A binder for this site on an AroM family protein has a mixed surface to cover. Valine, proline and methionine side chains form a nonpolar patch, and beside it run a strand and loop bearing glutamates, whose charges are costly to bury without a partner. All structures and outcomes here are computed predictions, untested by experiment.

Target: MKVGFVTIGQSPRVDVVPEIMPILGEDVEVLECGALDGLTLDEIRALAPKEGEYLLVTRLRDGTQVKLSRDKIVKRLQKCIDKLEKEVGVIGILCTGEFPELKSNKLLIEPSLLLLKTVEAISVRKLGVIIPDKKQIELTKRKWRDVVEEIKVEAVSPYTGNEEDLRRAAESVKDCDLIVLDCIGYSMKAKAIVRAVTGKPILLPRTLMARIIRELAEVLEL

Starting minibinder, 89 residues: MERFFFRVIATHVDGKDRDELTVIVIPQELPEYSDIASAYVLNGGLVSTFILRINPRELSDEEIAAAIERGLRKRHKRYSEYEFEDASR

Backbone model:
């Protein structure tokens, strides 16, 4: 079975896909495409968010963190989808950003929707959300407003933050009923740290998406 | 991040064309998955990624190369022969 992943950054995401391969299973082959593939650093800098734009955070192949405007990259995400849908049975987006414009003739999995619908389905009252950047706080509050009665939002980058910063963010959301690590960049290690501090259930988008793909895998042949 | 690099000359089934592949093997970090690694196959750009049932930390370069070849033969029917040049970490 072939699975496609589209990153808002540069492919391959060697910091993400290897970690979820055991969940996807041995019969899965992964193809990746990135919105920034083939761009120079100057071209990438031109995609940076201006004040008020929907800010996204990603990692380049060299590990450098960059910030992107959602609206400036969505057409490039669609180009990746168009390429991958010829080769794969299902496509997952390696970003928890919101992209209602995206379409495919294959199953398209957006972890933003998975997170929102999962939290809605389990009737969480007070939600903790950890995000990469302080400039995303207001966007995050709007994203979750109609899903939960109460939200706490803390910022710690999965790419530039350290474990001590993550522990402090976890302490701040310790009184929440459930915690979401709202970026594909948070690893299983990040989840383990937050769980150790809070003792609370944690949703990790990369593994949640991989489990949904695994659930569907028996009927997804290409 | 721990990585094992292989350069692979893959000959097309037609016998005329060859591709120079780079294969990057990335071991698992979690102990429960220590016998699984990911193989990234590149030919100027990403071609595909698949699982190898190995712990590359415990194997020789020749043993890892054999696992890569089995994985390629299973998934890339366009190639008939493989030559492994070197490995690095």
């Amino acid at each position: 079975m072939k699975v496609g992943f589209v990153t808002i950054g540069q492919s391959p995401r060697v910091d993400v896909v290897p970690e979820i391969m055991p969940i996807l299973g041995e019969d899965v082959e992964v193809l990746e495409c990135g919105a920034l593939d083939g761009l120079t650093l100057d071209e990438i800098r031109a995609l940076a968010p201006k004040e008020g734009e929907y800010l996204l955070v990603t990692r380049l192949r060299d590990g450098t963190q960059v910030k992107l405007s959602r609206d400036k990259i969505v057409k490039r995400l669609q180009k990746c989808i168009d390429k991958l849908e010829k080769e794969v049975g299902v496509i997952g987006i390696l970003c928890t950003g919101e992209f209602p414009e995206l379409k495919s003739n294959k199953l398209l999995i957006e972890p933003s929707l998975l997170l929102l619908k999962t939290v809605e389905a389990i009737s969480v009252r007070k939600l903790g959300v950890i995000i990469p950047d302080k400039k995303q706080i207001e966007l995050t509050k709007r994203k979750w407003r109609d899903v939960v009665e109460e939200i706490k939002v803390e910022a710690v980058s999965p790419y530039t933050g350290n474990e001590e910063d993550l522990r402090r963010a976890a302490e701040s959301v310790k009184d929440c009923d459930l915690i979401v690590l709202d970026c594909i960049g948070y690893s299983m290690k990040a989840k383990a740290i937050v769980r150790a501090v809070t003792g609370k259930p944690i949703l990790l988008p990369r593994t949640l998406m991989a489990r949904i793909i695994r659930e569907l895998a028996e009927v997804l042949e290409l | 991040m721990e990585r094992f690099f292989f350069r692979v000359i893959a000959t097309h089934v037609d016998g005329k064309d060859r591709d120079e592949l780079t294969v990057i093997v990335i071991p698992q970090e979690l102990p429960e998955y220590s016998d699984i690694a990911s193989a990234y196959v590149l030919n100027g750009g990403l071609v595909s990624t698949f699982i190898l049932r190995i712990n590359p930390r415990e194997l020789s370069d020749e043993e890892i190369a054999a696992a890569i070849e089995r994985g390629l033969r299973k998934r890339h029917k366009r190639y008939s022969e493989y030559e492994f040049e070197d490995a690095s970490r």

Each design is made from, and compared with, the parent sequence, meaning the best one so far. Residues belong to the binder unless marked as the target's.

With R53M, the binder is predicted to hold the target far more loosely. In the parent sequence, loop residue R53 lies against target E26 and forms a salt bridge with it. Methionine has no charge to offer, which may be why no reliable binding mode emerges.

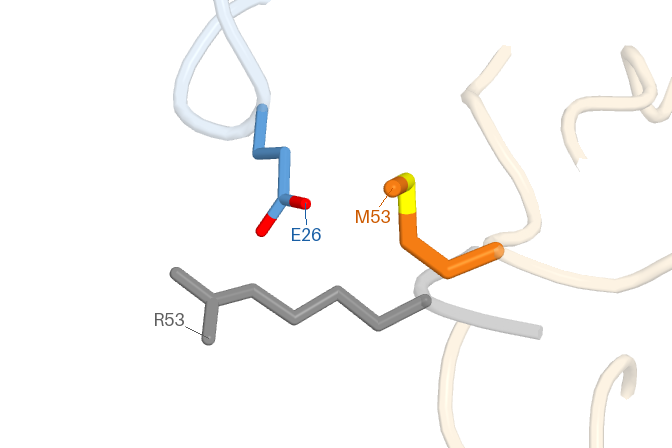
R53M near target E26, with the old side chain gray, the new one orange and target residues blue. Dashes in these pictures mark polar contacts in a single prediction; some don't hold up in repeat predictions, and the text doesn't count them.

F50V, in strand 4, is expected to weaken binding greatly. F50 only grazes target M21 and V28, yet with valine the binder cannot be placed with confidence. The contacts do not explain this; perhaps the ring supports the binder's own fold.

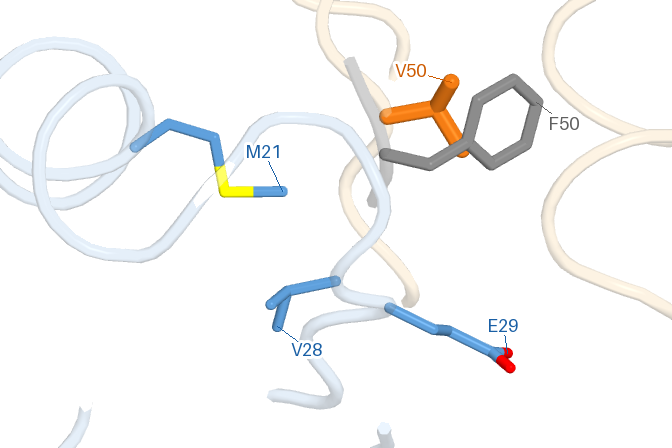
F50V with target M21, V28 and E29.

With E29N, the binder likely ranks alongside the parent sequence. Neither side chain at this binder loop position keeps hold of the target, so the lost charge seems to matter little. The mutation is not kept.

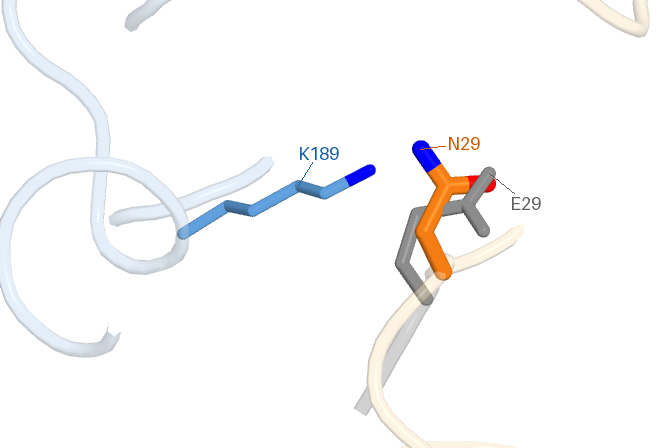
Binder mutation E29N with target K189.

In terms of predicted binding, L46Y/F50I/R53K is a long step backward. It alters L46, which rests on target E32, along with F50 and the salt-bridging R53, and gives no trustworthy complex. Lysine preserves the charge, but the blame cannot be divided among the mutations.

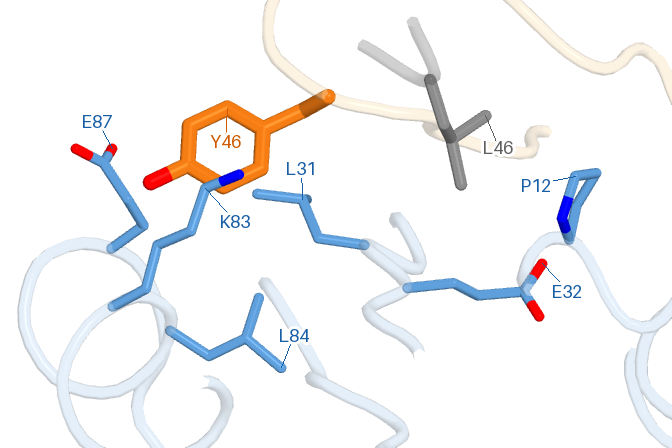
L46Y among target residues including L31, E32 and K83.

Modeling suggests that, upon Y40L/T49W, the binder loses much of its affinity. In strand 3, Y40 covers target P12, V14 and P18 and hydrogen-bonds to target E32, while T49 in strand 4 pairs backbones with target V30. The variant's placement is uncertain, and neither mutation is isolated.

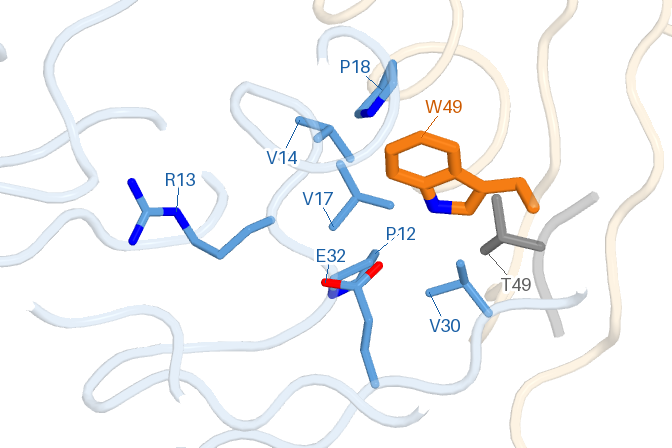
T49W with target residues including V14, V17 and V30.

As for S48F, the predicted grip on the target is looser. Serine in strand 4 hydrogen-bonds to target E29, whereas phenylalanine leans on target L31. The nonpolar contact appears to be a poor exchange for a small hydroxyl beside a carboxylate.

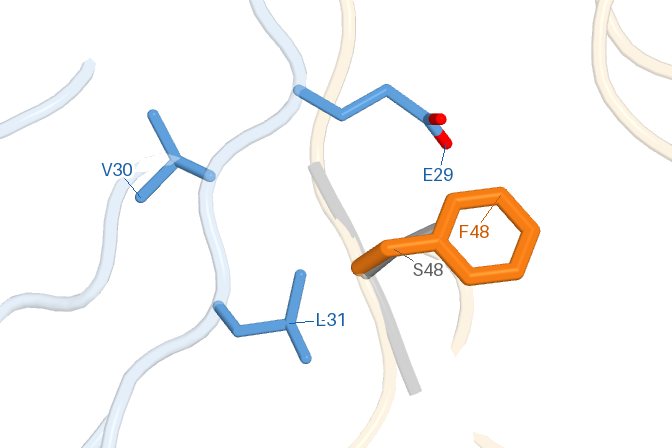
S48F beside target E29, V30 and L31.

Q28R/T49S is expected to weaken binding sharply. Loop residue Q28 hydrogen-bonds to the backbone of target P18 and touches target P22. Arginine may be too long for that fit, and serine favors strands less than threonine does. Either could account for the lack of a settled complex.

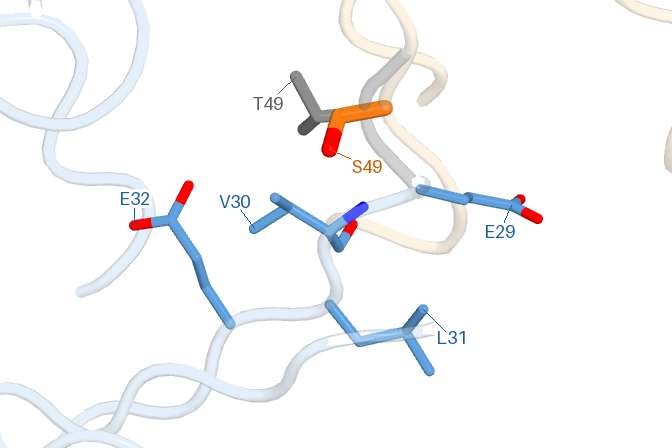
T49S laid onto the earlier design's pose, with target E29, V30, L31 and E32.

With I26Q, the binder likely ranks far below the parent sequence. I26, in strand 2, sits against target V14 and P18. A polar amide probably suits these hydrocarbon surfaces poorly, and the variant finds no dependable position.

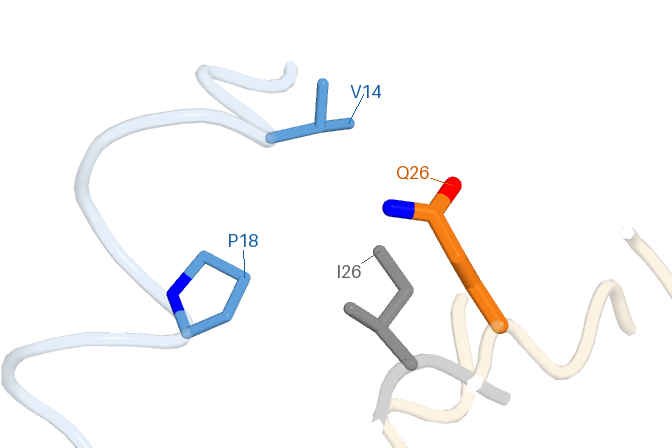
I26Q with target V14 and P18.

For predicted binding, F50L is a large setback. Leucine is bigger than valine, but it too leaves the complex uncertain. Since F50 has so little contact with the target, its aromatic shape may matter for supporting strand 4.

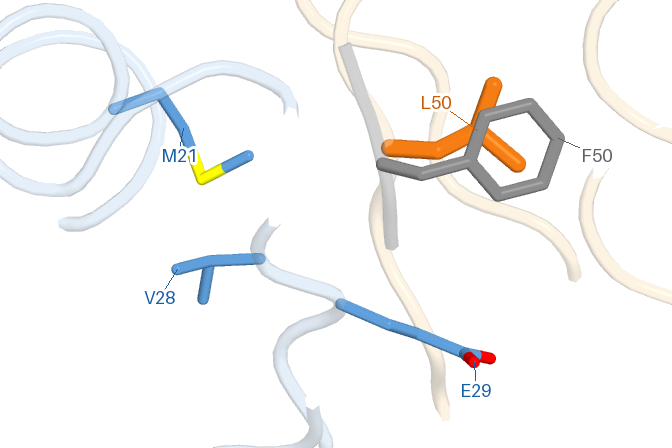
F50L with target M21, V28 and E29.

Modeling suggests that I51Q gains the binder affinity. At this strand 4 position, glutamine touches target M21 and E26 just as isoleucine does, and I36 now meets target P22. An amide may be more comfortable beside the glutamate, though the contacts give no clear reason. This design becomes the parent sequence.

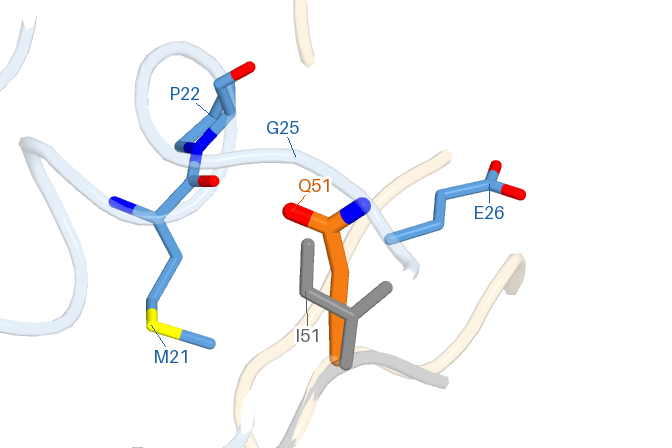
I51Q with target M21, P22, G25 and E26.

Given S48T/T49W, the binder is predicted to attach far more loosely. The parent sequence uses S48 to hydrogen-bond with target E29 and the T49 backbone to pair with target V30. Enlarging both neighbors may disturb this pairing, but there is no credible complex to show which is responsible.

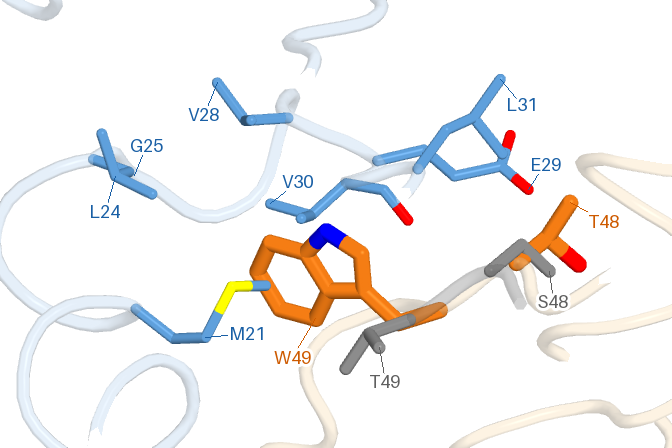
S48T/T49W laid onto the earlier design's pose, with target residues including M21, E29 and V30.

F50M/R53E is expected to weaken binding severely. The ring at position 50 is lost again, and the salt-bridge partner of target E26 becomes a like charge that should repel it. Both could contribute to the binder's uncertain placement.

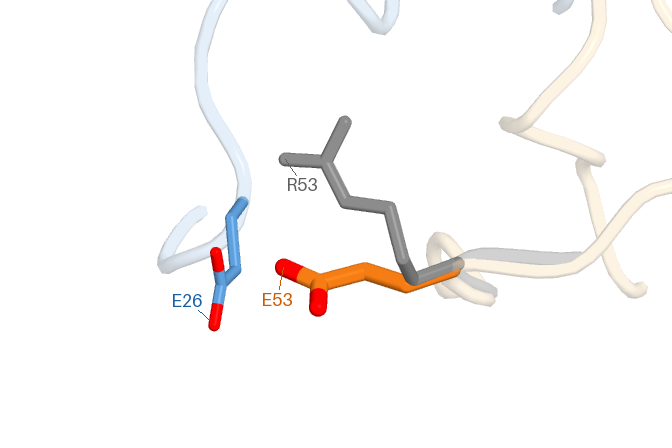
R53E with target E26.

With R3E/T49W, the binder likely ranks above the parent sequence. W49 keeps the backbone bond to target V30, spreads over target P12, V14, V17, P18 and M21, and hydrogen-bonds to target E32. Loop position 3 only skims target V14, before and after. Elsewhere, Q51 gains bonds to the backbone of target M21 and G25, and V47 reaches target S11, while Y40 releases target P18 and its bond to target E32, and I36 leaves target P22. An indole, with its nonpolar face and NH donor, plausibly suits this mixed surface, but its earlier pairings suggest that the accompanying mutation matters. Both mutations are carried forward.

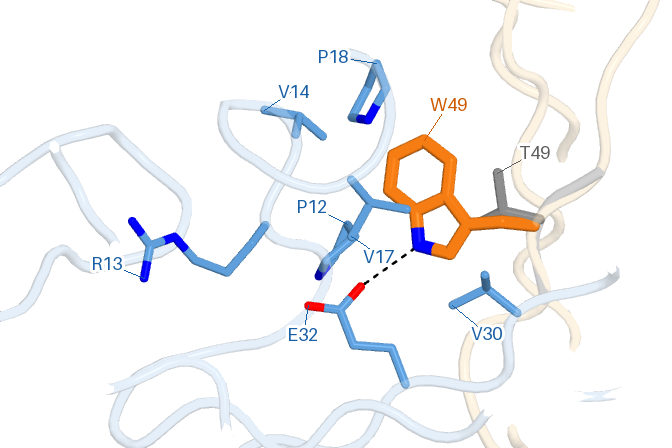
T49W with target residues including P12, V17, P18 and E32.

In terms of predicted binding, Y40V/L46N is an improvement. Valine retains target P12 but gives up target V14, and position 46 in strand 4 trades packing on target C33 for a hydrogen bond to target K83. L42 now meets target P12, W49 reaches target R13, and V47 shifts from target S11 to target E32. The new bond or a closer fit of the sheet could be responsible, and both mutations join the parent sequence.

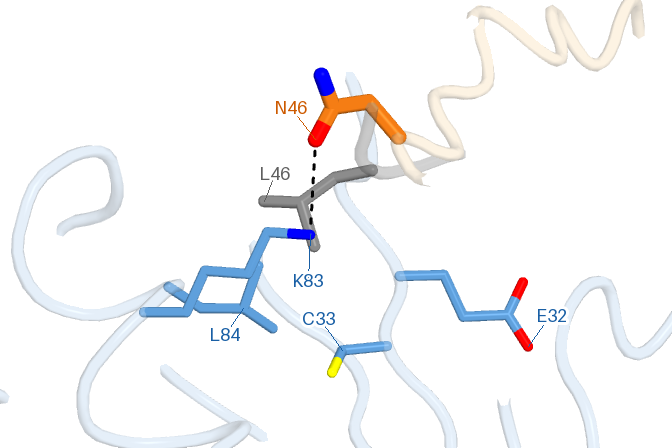
L46N with target E32, C33, K83 and L84.

Modeling suggests that, upon W49T, the binder retains about the same affinity. Threonine keeps only target V17 and M21 and the backbone bond to target V30, and Q51 loses its bond to target M21. However, S48 and H76 gain hydrogen bonds to target E29, which may compensate. The parent sequence keeps W49.

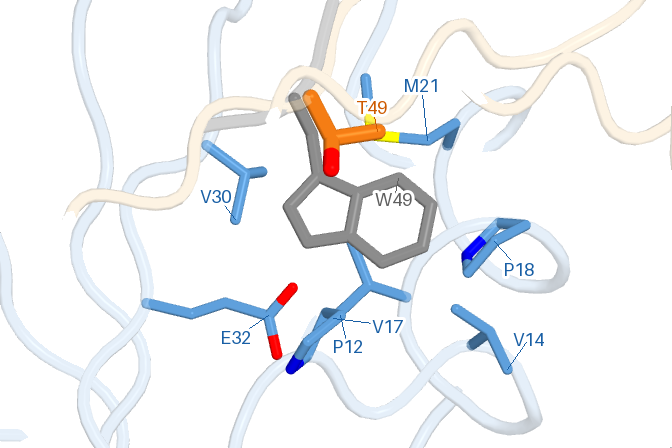
W49T with target residues including V17, M21 and V30.

As for I26D/V47H/S48K, predicted binding is far looser. Aspartate brings charge to where I26 covers target V14 and P18. Histidine replaces V47, which touches target P12 and pairs backbones with target E32, and lysine replaces a lightly engaged serine. The loss echoes I26Q, but without a reliable complex or separate tests, the cause stays open.

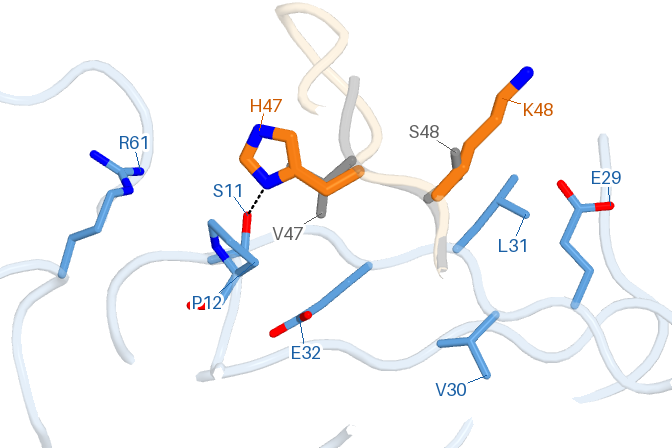
V47H and S48K with target residues including P12, E29 and E32.

I26F/V40Y is expected to weaken binding greatly. F26 still meets target V14 and P18, and Y40 still meets target P12. Yet L42 and V47 lose target P12, and W49 loses target R13, suggesting that the added bulk props the surfaces apart.

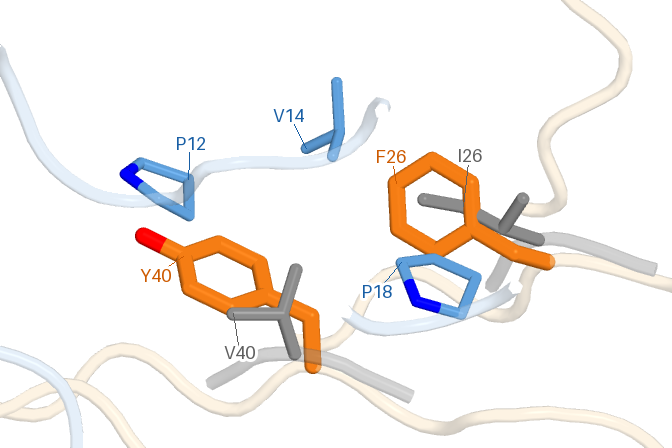
I26F/V40Y with target P12, V14 and P18.

With E3M/W49T/E85V, the binder likely ranks above the parent sequence. M3 settles onto target V14, which glutamate hardly reaches. T49 repeats its earlier trade of broad packing for bonds from S48 and H76 to target E29, while position 85, in strand 5, makes no lasting target contact. Since W49T alone is about neutral, the gain probably involves the nonpolar contact at M3, an indirect effect of V85, or both. All three mutations are kept.

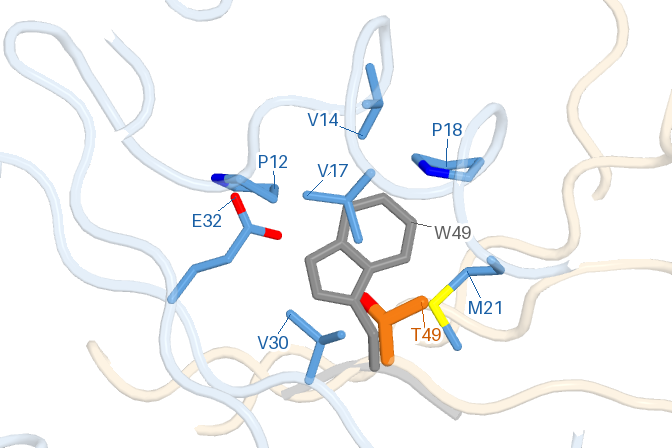
W49T with target residues including V14, V17, M21 and V30.

This design is the best overall, with a confidently modeled interface and a predicted rank far above the start: MEMFFFRVIATHVDGKDRDELTVIVIPQELPEYSDIASAVVLNGGNVSTFQLRINPRELSDEEIAAAIERGLRKRHKRYSEYEFVDASR

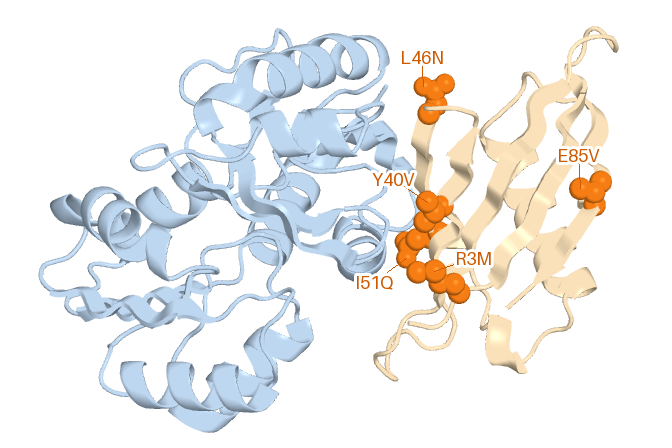
The final complex, with the target pale blue, the binder pale orange and side chains that differ from the start as orange spheres.

The predictions favor a binder that pairs strand 4 with the target's strand, through the backbones of V47 and T49, and covers the neighboring patch with moderately sized nonpolar side chains. In the best design, I26 lies on target V14 and P18, M3 on target V14, and V40 and L42 on target P12. Position 49 can take threonine or, in a suitable background, tryptophan.

Around that patch, the favored designs supply polar partners: arginine at 53 for target E26, serine at 48 for target E29, asparagine at 46 for target K83, glutamine at 28 for the backbone of target P18, and glutamine at 51 beside target M21. They also keep F50 despite its slight contact. The predictions disfavor polar residues at 26, aromatic rings at both 26 and 40, bulk at 48, and loss of the arginine at 53.